The target is a RelE/ParE family toxin from a type II toxin-antitoxin system of Chromatiaceae: MRVHWHPSARDEADLAAAFYQRQREGLGRRFLDSLDDAVARASARPGIYPTLAPGIRKCRLKTFPYALVFRGEREIQILAVMHARRTPDYWRNRA

The binder is a nanobody, and this is our starting sequence: QVQLVESGGGLVQPGRSLRLSCAASGYDSTLFFAAWYRQAPGKQRELVASIFRNGFTEYADSVKGRFTISRDNGKNTVYLQMNSLKPEDTAVYYCNVGSSKYWGQGTQVTVSS

Structure prediction before any mutation:
């Protein structure tokens, strides 16, 4: 399964990881581990995740208040690494 | 898959400098995070410095002002410049890139008269 990252989604992931690392040693890495897990789950079974828009789905991270916003089935495009408190459609112009 | 190679360790006198390198291959997500850890005999591995893709850096209090972490994304390489070395800096230094599961074999730094 190929995974592609919108540049803004990569920036969001990097900023989130840096934010958590400032809170406590090791926490930024734990965020990245949780993110890797979410990417793996979305890639393995994309169709089981709830739809945010036609063709676009959300997969929550397990231990952090973030979700992957992604599209595709055979190739997964990560559109956003979205904090739970963000407006849920701010990534729409990335699609 | 992912390979990490640390280098630059050695035996030096107090007050001298060393530059450690960690070359990473086979891993695109190394662009998110890189860090140097160290482990002295009988002690737990501790964070020394970290650098994120957006340029944020963090340092252990014991090395602030003496050590500088940097990265060369074109070479997929992370550096640790260690100035004003002290005997207390003696340890095996490990790099860690990407997620927490990728580590190198380590490079020995010994600071001794």
């Amino acid at each position: 399964m190929r995974v592609h990252w919108h540049p803004s989604a990569r920036d969001e992931a990097d900023l989130a990881a840096a934010f958590y690392q400032r809170q406590r040693e090791g926490l930024g890495r734990r965020f990245l581990d949780s993110l890797d897990d979410a990417v793996a789950r979305a890639s393995a079974r994309p169709g089981i995740y709830p739809t945010l828009a036609p063709g676009i789905r959300k997969c929550r991270l397990k231990t952090f208040p973030y979700a992957l916003v992604f599209r595709g089935e055979r190739e997964i495009q990560i559109l956003a690494v979205m904090h739970a408190r963000r407006t849920p459609d701010y990534w729409r112009n990335r699609a | 898959q992912v390979q990490l190679v640390e280098s630059g360790g050695g035996l030096v006198q107090p007050g001298r400098s060393l530059r450690l390198s960690c070359a990473a291959s086979g891993y695109d997500s190394t662009l998110f995070f890189a860090a140097w850890y160290r482990q002295a005999p009988g002690k737990q591995r501790e964070l020394v410095a970290s650098i994120f893709r957006n340029g944020f850096t963090e340092y252990a209090d014991s090395v602030k002002g003496r050590f500088t972490i940097s990265r060369d994304n074109g070479k997929n390489t992370v550096y640790l410049q260690m100035n004003s070395l002290k005997p207390e800096d003696t340890a095996v230094y490990y790099c860690n890139v990407g997620s927490s599961k990728y580590w190198g074999q380590g490079t020995q730094v010994t600071v001794s008269s």

The site lies mostly on two helical stretches of the target, R10 to Q21 and R29 to D36. The loop between them contributes too, as does the N-terminal segment, including strand residues V3 and W5. Both chains are numbered sequentially, with no antibody numbering scheme.

Every structure and outcome here is computed, not measured, with effects obtained by comparing predicted interfaces. Each mutant is built on the running best and judged against it. We begin with a nanobody that the prediction cannot place reliably on the target.

## Mutant 1: R53F

We first exchange the arginine at CDR2 position 53 for phenylalanine, and computed binding goes down. A flexible positive side chain has become a neutral ring, but neither version docks convincingly, so we cannot blame a particular contact. We keep the starting design.

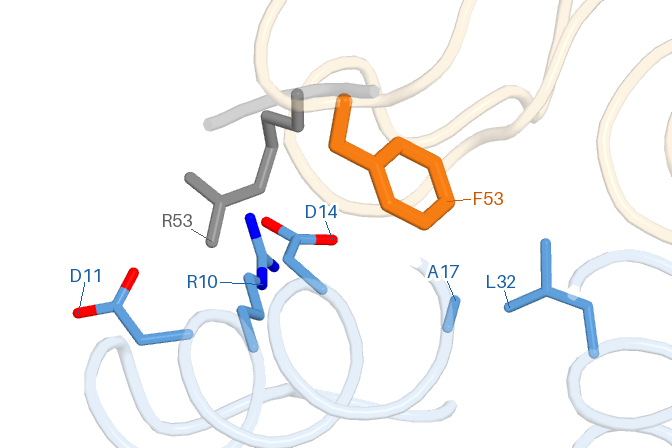
R53F near target R10, D11, D14, A17 and L32, with the old side chain gray, the new one orange and the target's residues blue. Dashes in these pictures mark polar contacts in a single prediction; the text follows the consensus of the predictions, so the two can differ.

## Mutant 2: E58D

Also in CDR2, E58D is predicted to be harmless, though no help. It shortens the side chain while preserving the negative charge. The nanobody's placement remains uncertain, and the running best is unchanged.

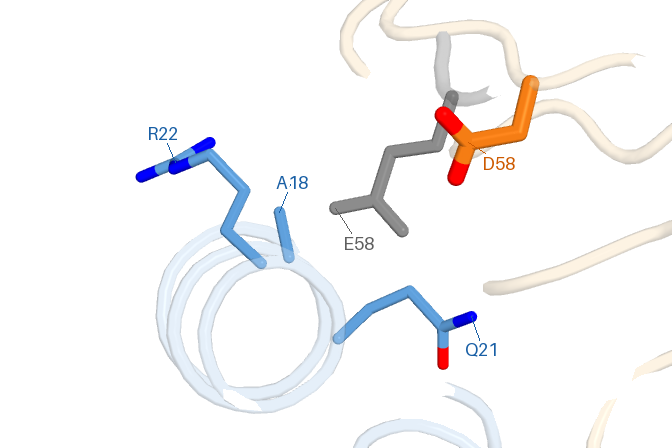
E58D with target residues A18, Q21 and R22.

## Mutant 3: A34M

With A34M in CDR1, predicted affinity rises. The nanobody now has a definite placement, yet the methionine makes no consistent contact with the target. This position usually faces a nanobody's core, so the larger side chain may support the loop from behind. We carry M34 forward.

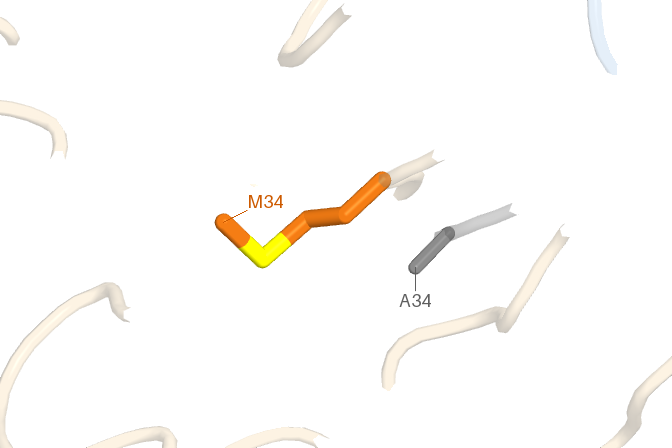
A34M, with no target residue close enough to draw.

## Mutant 4: R53G

Back in CDR2, R53G is predicted to bind more weakly. In the running best, the arginine lies against target R10 and D14 and forms a salt bridge with D14. Glycine offers D14 only a backbone hydrogen bond, and binder S29 also loses its hydrogen bond to target W5. The arginine's reach and charge seem to outweigh any repulsion from R10, which would fit the phenylalanine result too. R53 stays.

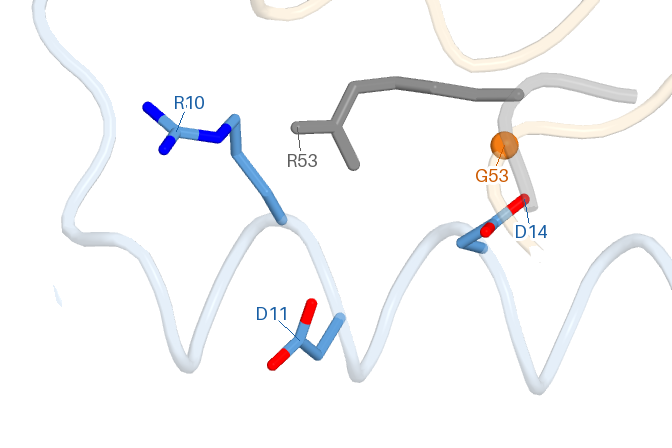
R53G beside target R10, D11 and D14.

## Mutant 5: D28N

The CDR1 replacement D28N is predicted to be helpful. The aspartate only grazes target M1 and V3, whereas asparagine hydrogen-bonds to the backbone of M1. An amide can donate a hydrogen bond where a charged carboxylate cannot, which may suit this exposed backbone. N28 joins the running best.

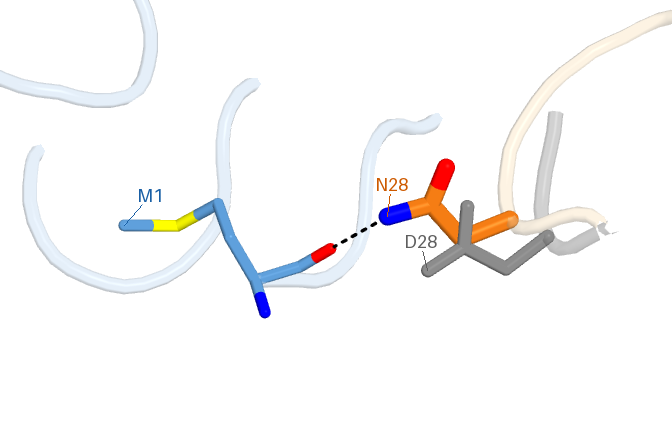
D28N next to target M1.

## Mutant 6: S29T

One position along CDR1, we try S29T, and predicted affinity falls. Serine and threonine both hydrogen-bond to target W5, so the contacts do not explain the loss. Perhaps the extra methyl group fits poorly in this loop. We retain serine.

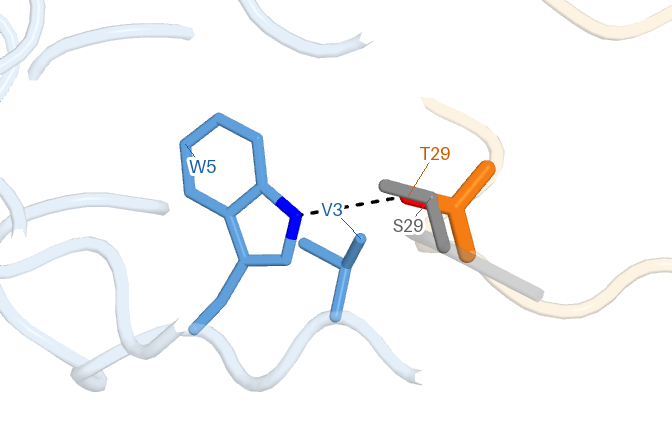
S29T with target V3 and W5.

## Mutant 7: F32A+S99G

F32A+S99G trims side chains in CDR1 and CDR3, and computed binding goes down sharply. Binder F32 normally nestles among target W5, R10, A13, D14, L32 and L35, while binder S99 rests against target D36. Without them, the nanobody has no dependable placement. The missing ring is the natural suspect, but this pair cannot separate the two effects. We take neither replacement.

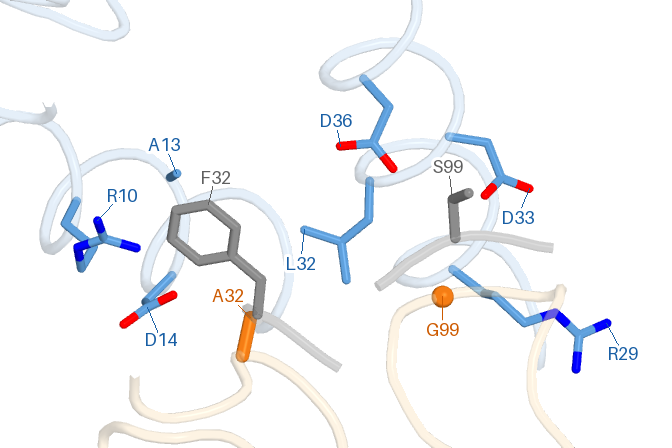
F32A+S99G with target R10, A13, D14, R29, L32, D33 and D36.

## Mutant 8: F33Y

Adding a hydroxyl in CDR1 with F33Y leaves predicted affinity about where it was. Either ring lies against target R29 and L32, and the hydroxyl finds no new partner in this model. The running best keeps phenylalanine.

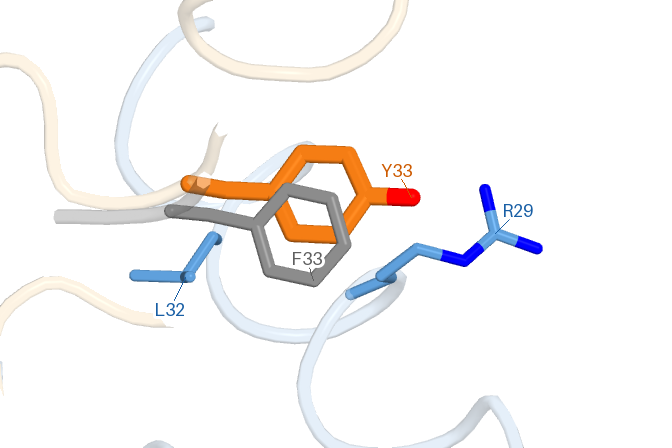
F33Y beside target R29 and L32.

## Mutant 9: F32S

Next comes F32S in CDR1, which is predicted to bind far more weakly. Serine hydrogen-bonds to target D14 and still touches target L32, but no longer reaches W5, R10, A13 or L35. Binder F52 also loses contact with target L32, and binder N54 with D14.

This single replacement isolates the importance of the ring. A small polar group apparently cannot make up for the nonpolar surface that phenylalanine buries, so F32 stays.

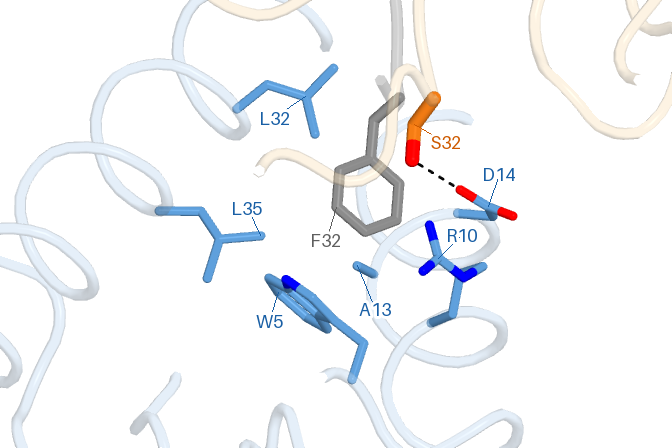
F32S among target W5, R10, A13, D14, L32 and L35.

## Mutant 10: S100D

In CDR3, S100D is predicted to be harmful. The serine hydrogen-bonds to target D33 through both backbone and side chain. Aspartate gives that up and forms a salt bridge with target R29, but it also brings negative charge close to D33. The repulsion and lost hydrogen bonds probably cost more than the bridge returns. We set it aside.

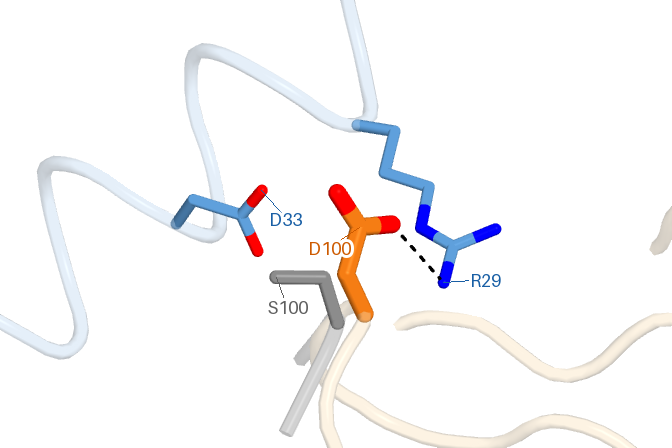
S100D with target R29 and D33.

## Mutant 11: G98R

When we introduce G98R into CDR3, computed binding goes down. Glycine just brushes target L32, while arginine reaches target D36 and forms a salt bridge. But look at its neighbours: binder N96 loses its hydrogen bond to target R29, binder S99 leaves D36, and the backbone of binder S100 lets go of target D33. The large side chain seems to disturb the loop's fit, and we keep glycine.

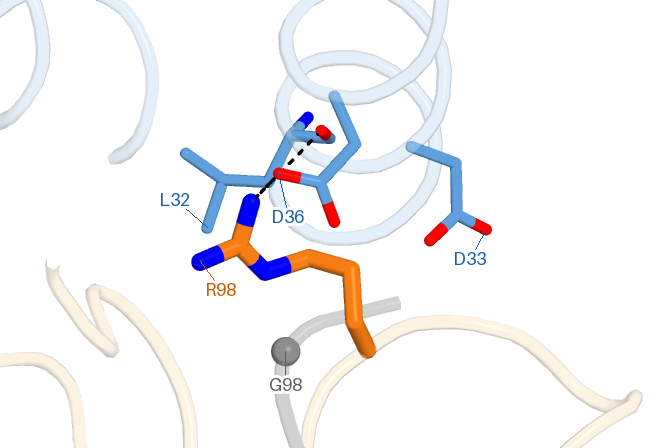
G98R with target L32, D33 and D36, the old binder laid onto the new pose.

## Mutant 12: F33I+N96M

Predicted affinity falls steeply with F33I+N96M, which alters CDR1 and CDR3. Isoleucine still touches target R29 but loses the ring's contact with target L32. Methionine, lacking asparagine's amide, gives up the hydrogen bond to R29 and finds no stable partner. Binder S100 loses its hydrogen bonds to target D33, and binder E58 its packing on target Q21, although binder F56 gains contact with target A18. Either replacement could be responsible, and neither is kept.

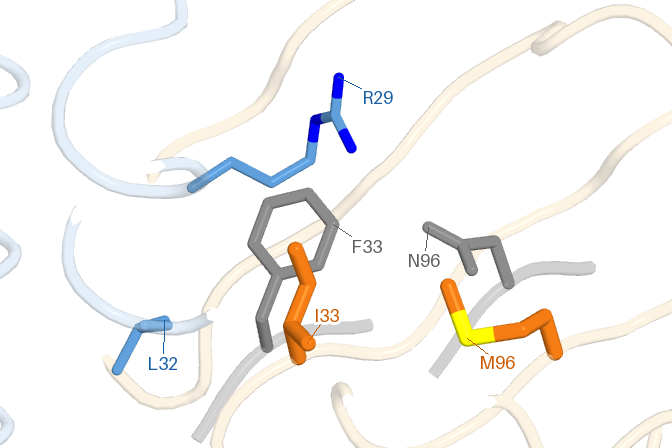
F33I+N96M near target R29 and L32.

## Mutant 13: F33Y+F52L+N54I

Here F33Y in CDR1 returns alongside F52L+N54I in CDR2, and the mutant is predicted to bind more tightly. Tyrosine preserves the packing on target R29 and L32. Binder F52 touched target A17, Q21 and L32, whereas leucine settles on A17 and A18. Isoleucine at 54 lies against target D14, as asparagine did. Elsewhere, binder E58 meets target E25 despite their like charges, and binder F32 loses touch with target L35.

Since F33Y alone made little difference, the CDR2 pair may be responsible, perhaps because aliphatic side chains fit this alanine-rich helix face. We cannot assign individual credit, and all three go forward.

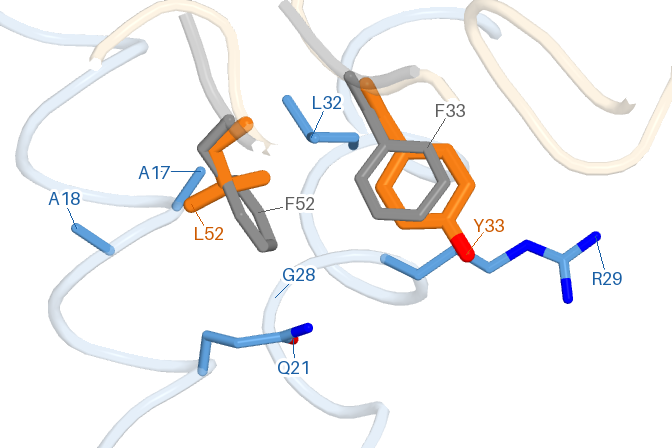
F52L and F33Y with target A17, A18, Q21, G28, R29 and L32.

## Mutant 14: S29G+S100A

With S29G+S100A removing hydroxyls from CDR1 and CDR3, computed binding goes up. Glycine surrenders the hydrogen bond to target W5 and only skims V3 and W5, but binder N28 now packs against V3 and hydrogen-bonds to its backbone. Alanine keeps the backbone hydrogen bond to target D33, losing only the side-chain one.

Farther away, binder L52 gains contact with target Q21, and binder Y37 stops packing on target R29. Binder E58 loses a hydrogen bond to Q21, but also its close charge opposition with target E25.

Glycine may let CDR1 settle against the target's strand, which would fit threonine's poorer showing. The two replacements are not tested separately, and we keep both.

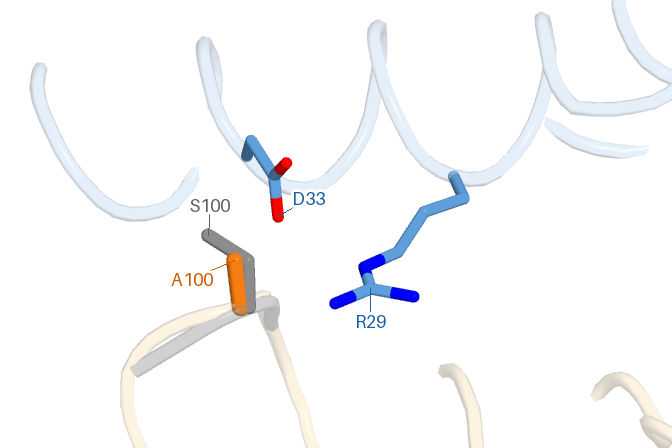
S100A beside target R29 and D33.

## Mutant 15: L31I

The CDR1 replacement L31I is predicted to be helpful. Neither side chain touches the target consistently, so direct contacts give no explanation. Isoleucine's branching near the backbone might steady the loop next to binder F32. I31 enters the running best.

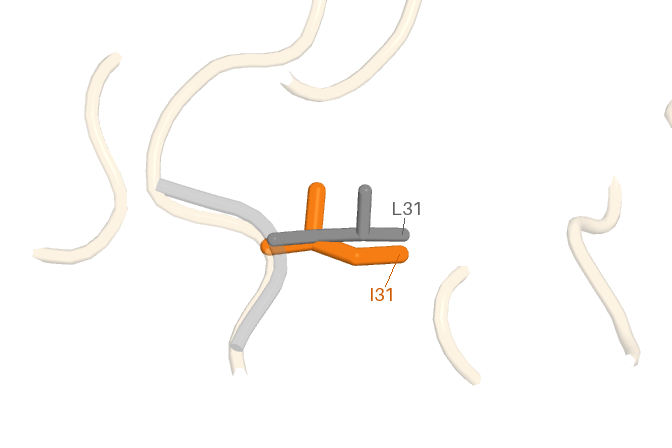
L31I, with no target residue near enough to be shown.

## Mutant 16: Y33Q

For Y33Q in CDR1, predicted affinity falls. By now the tyrosine hydrogen-bonds to target R29 as well as packing on R29 and L32. Glutamine keeps that packing but hydrogen-bonds to target D33 instead. CDR2 shifts too: binder L52 leaves target A17, A18 and Q21, while binder I54 picks up A18 and binder F56 picks up Q21 and R22. A rigid ring may hold this arrangement better, consistent with phenylalanine and tyrosine performing alike. We keep Y33.

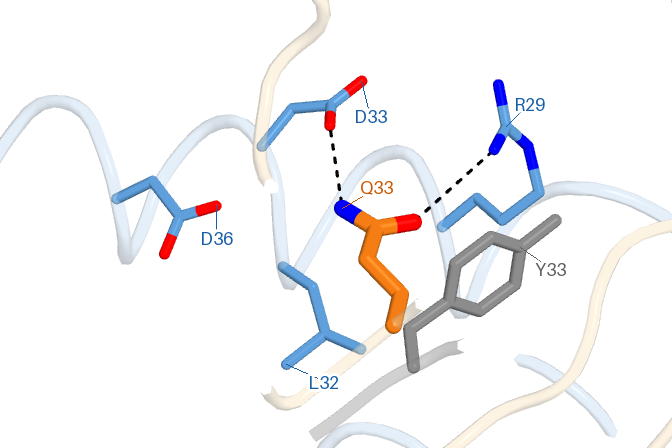
Y33Q with target R29, L32, D33 and D36.

## Mutant 17: T30E+F32S+A100Y

T30E+F32S+A100Y, spanning CDR1 and CDR3, is predicted to be very harmful. In the running best, binder T30 rests on target W5 and R10, binder F32 fills the neighbouring patch, and the backbone of binder A100 bonds to target D33. The mutant cannot be placed with confidence. F32S was very damaging alone and may suffice to explain this, leaving the other two replacements unjudged. None is kept.

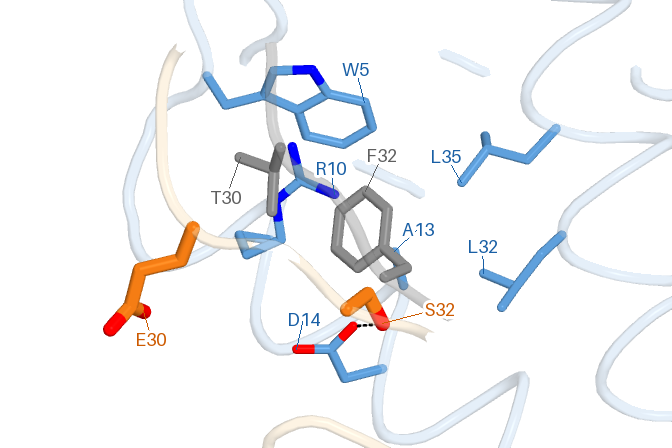
F32S and T30E with target W5, R10, A13, D14, L32 and L35.

## What the predictions favor

The overall best is mutant 15, carrying D28N+S29G+L31I+F33Y+A34M+F52L+N54I+S100A. It has a confidently modelled interface and is predicted to bind far more tightly than the start.

Its sequence is: QVQLVESGGGLVQPGRSLRLSCAASGYNGTIFYMAWYRQAPGKQRELVASILRIGFTEYADSVKGRFTISRDNGKNTVYLQMNSLKPEDTAVYYCNVGSAKYWGQGTQVTVSS

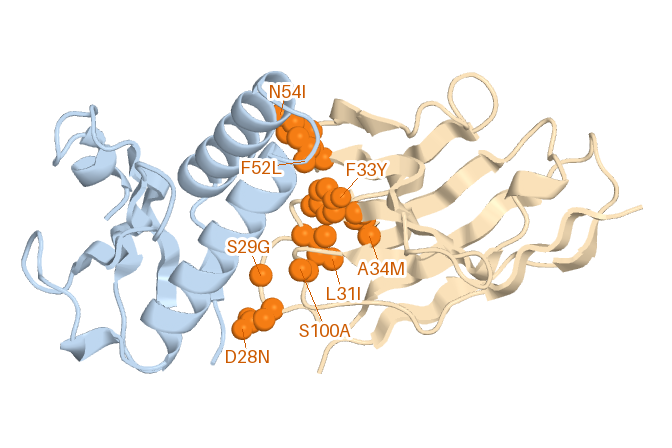
The final complex, with the target pale blue, the binder pale orange and side chains that differ from the start as orange spheres.

Above all, the predictions favor phenylalanine at binder position 32, covering the patch around target W5, A13 and L32. They favor another aromatic ring at 33, lying against target R29, which also receives hydrogen bonding from binder Y37 and N96. At the target's N-terminal backbone they prefer an amide at binder 28, with a very small residue beside it. Methionine at 34 and isoleucine at 31 seem to help indirectly.

In CDR2, they favor arginine at 53 to pair with target D14, flanked by aliphatic residues at 52 and 54, though these were tested only together. In CDR3, they favor small residues at 98 to 100, an arrangement in which binder S99 and K101 engage target D36 and the backbone of binder A100 reaches target D33.

The things to avoid, on these predictions, are shrinking binder F32, stripping the ring from 33 or the arginine from 53, putting an acid at 100 beside target D33, and adding a bulky charged residue at 98, where a new salt bridge comes at the expense of the loop's existing contacts.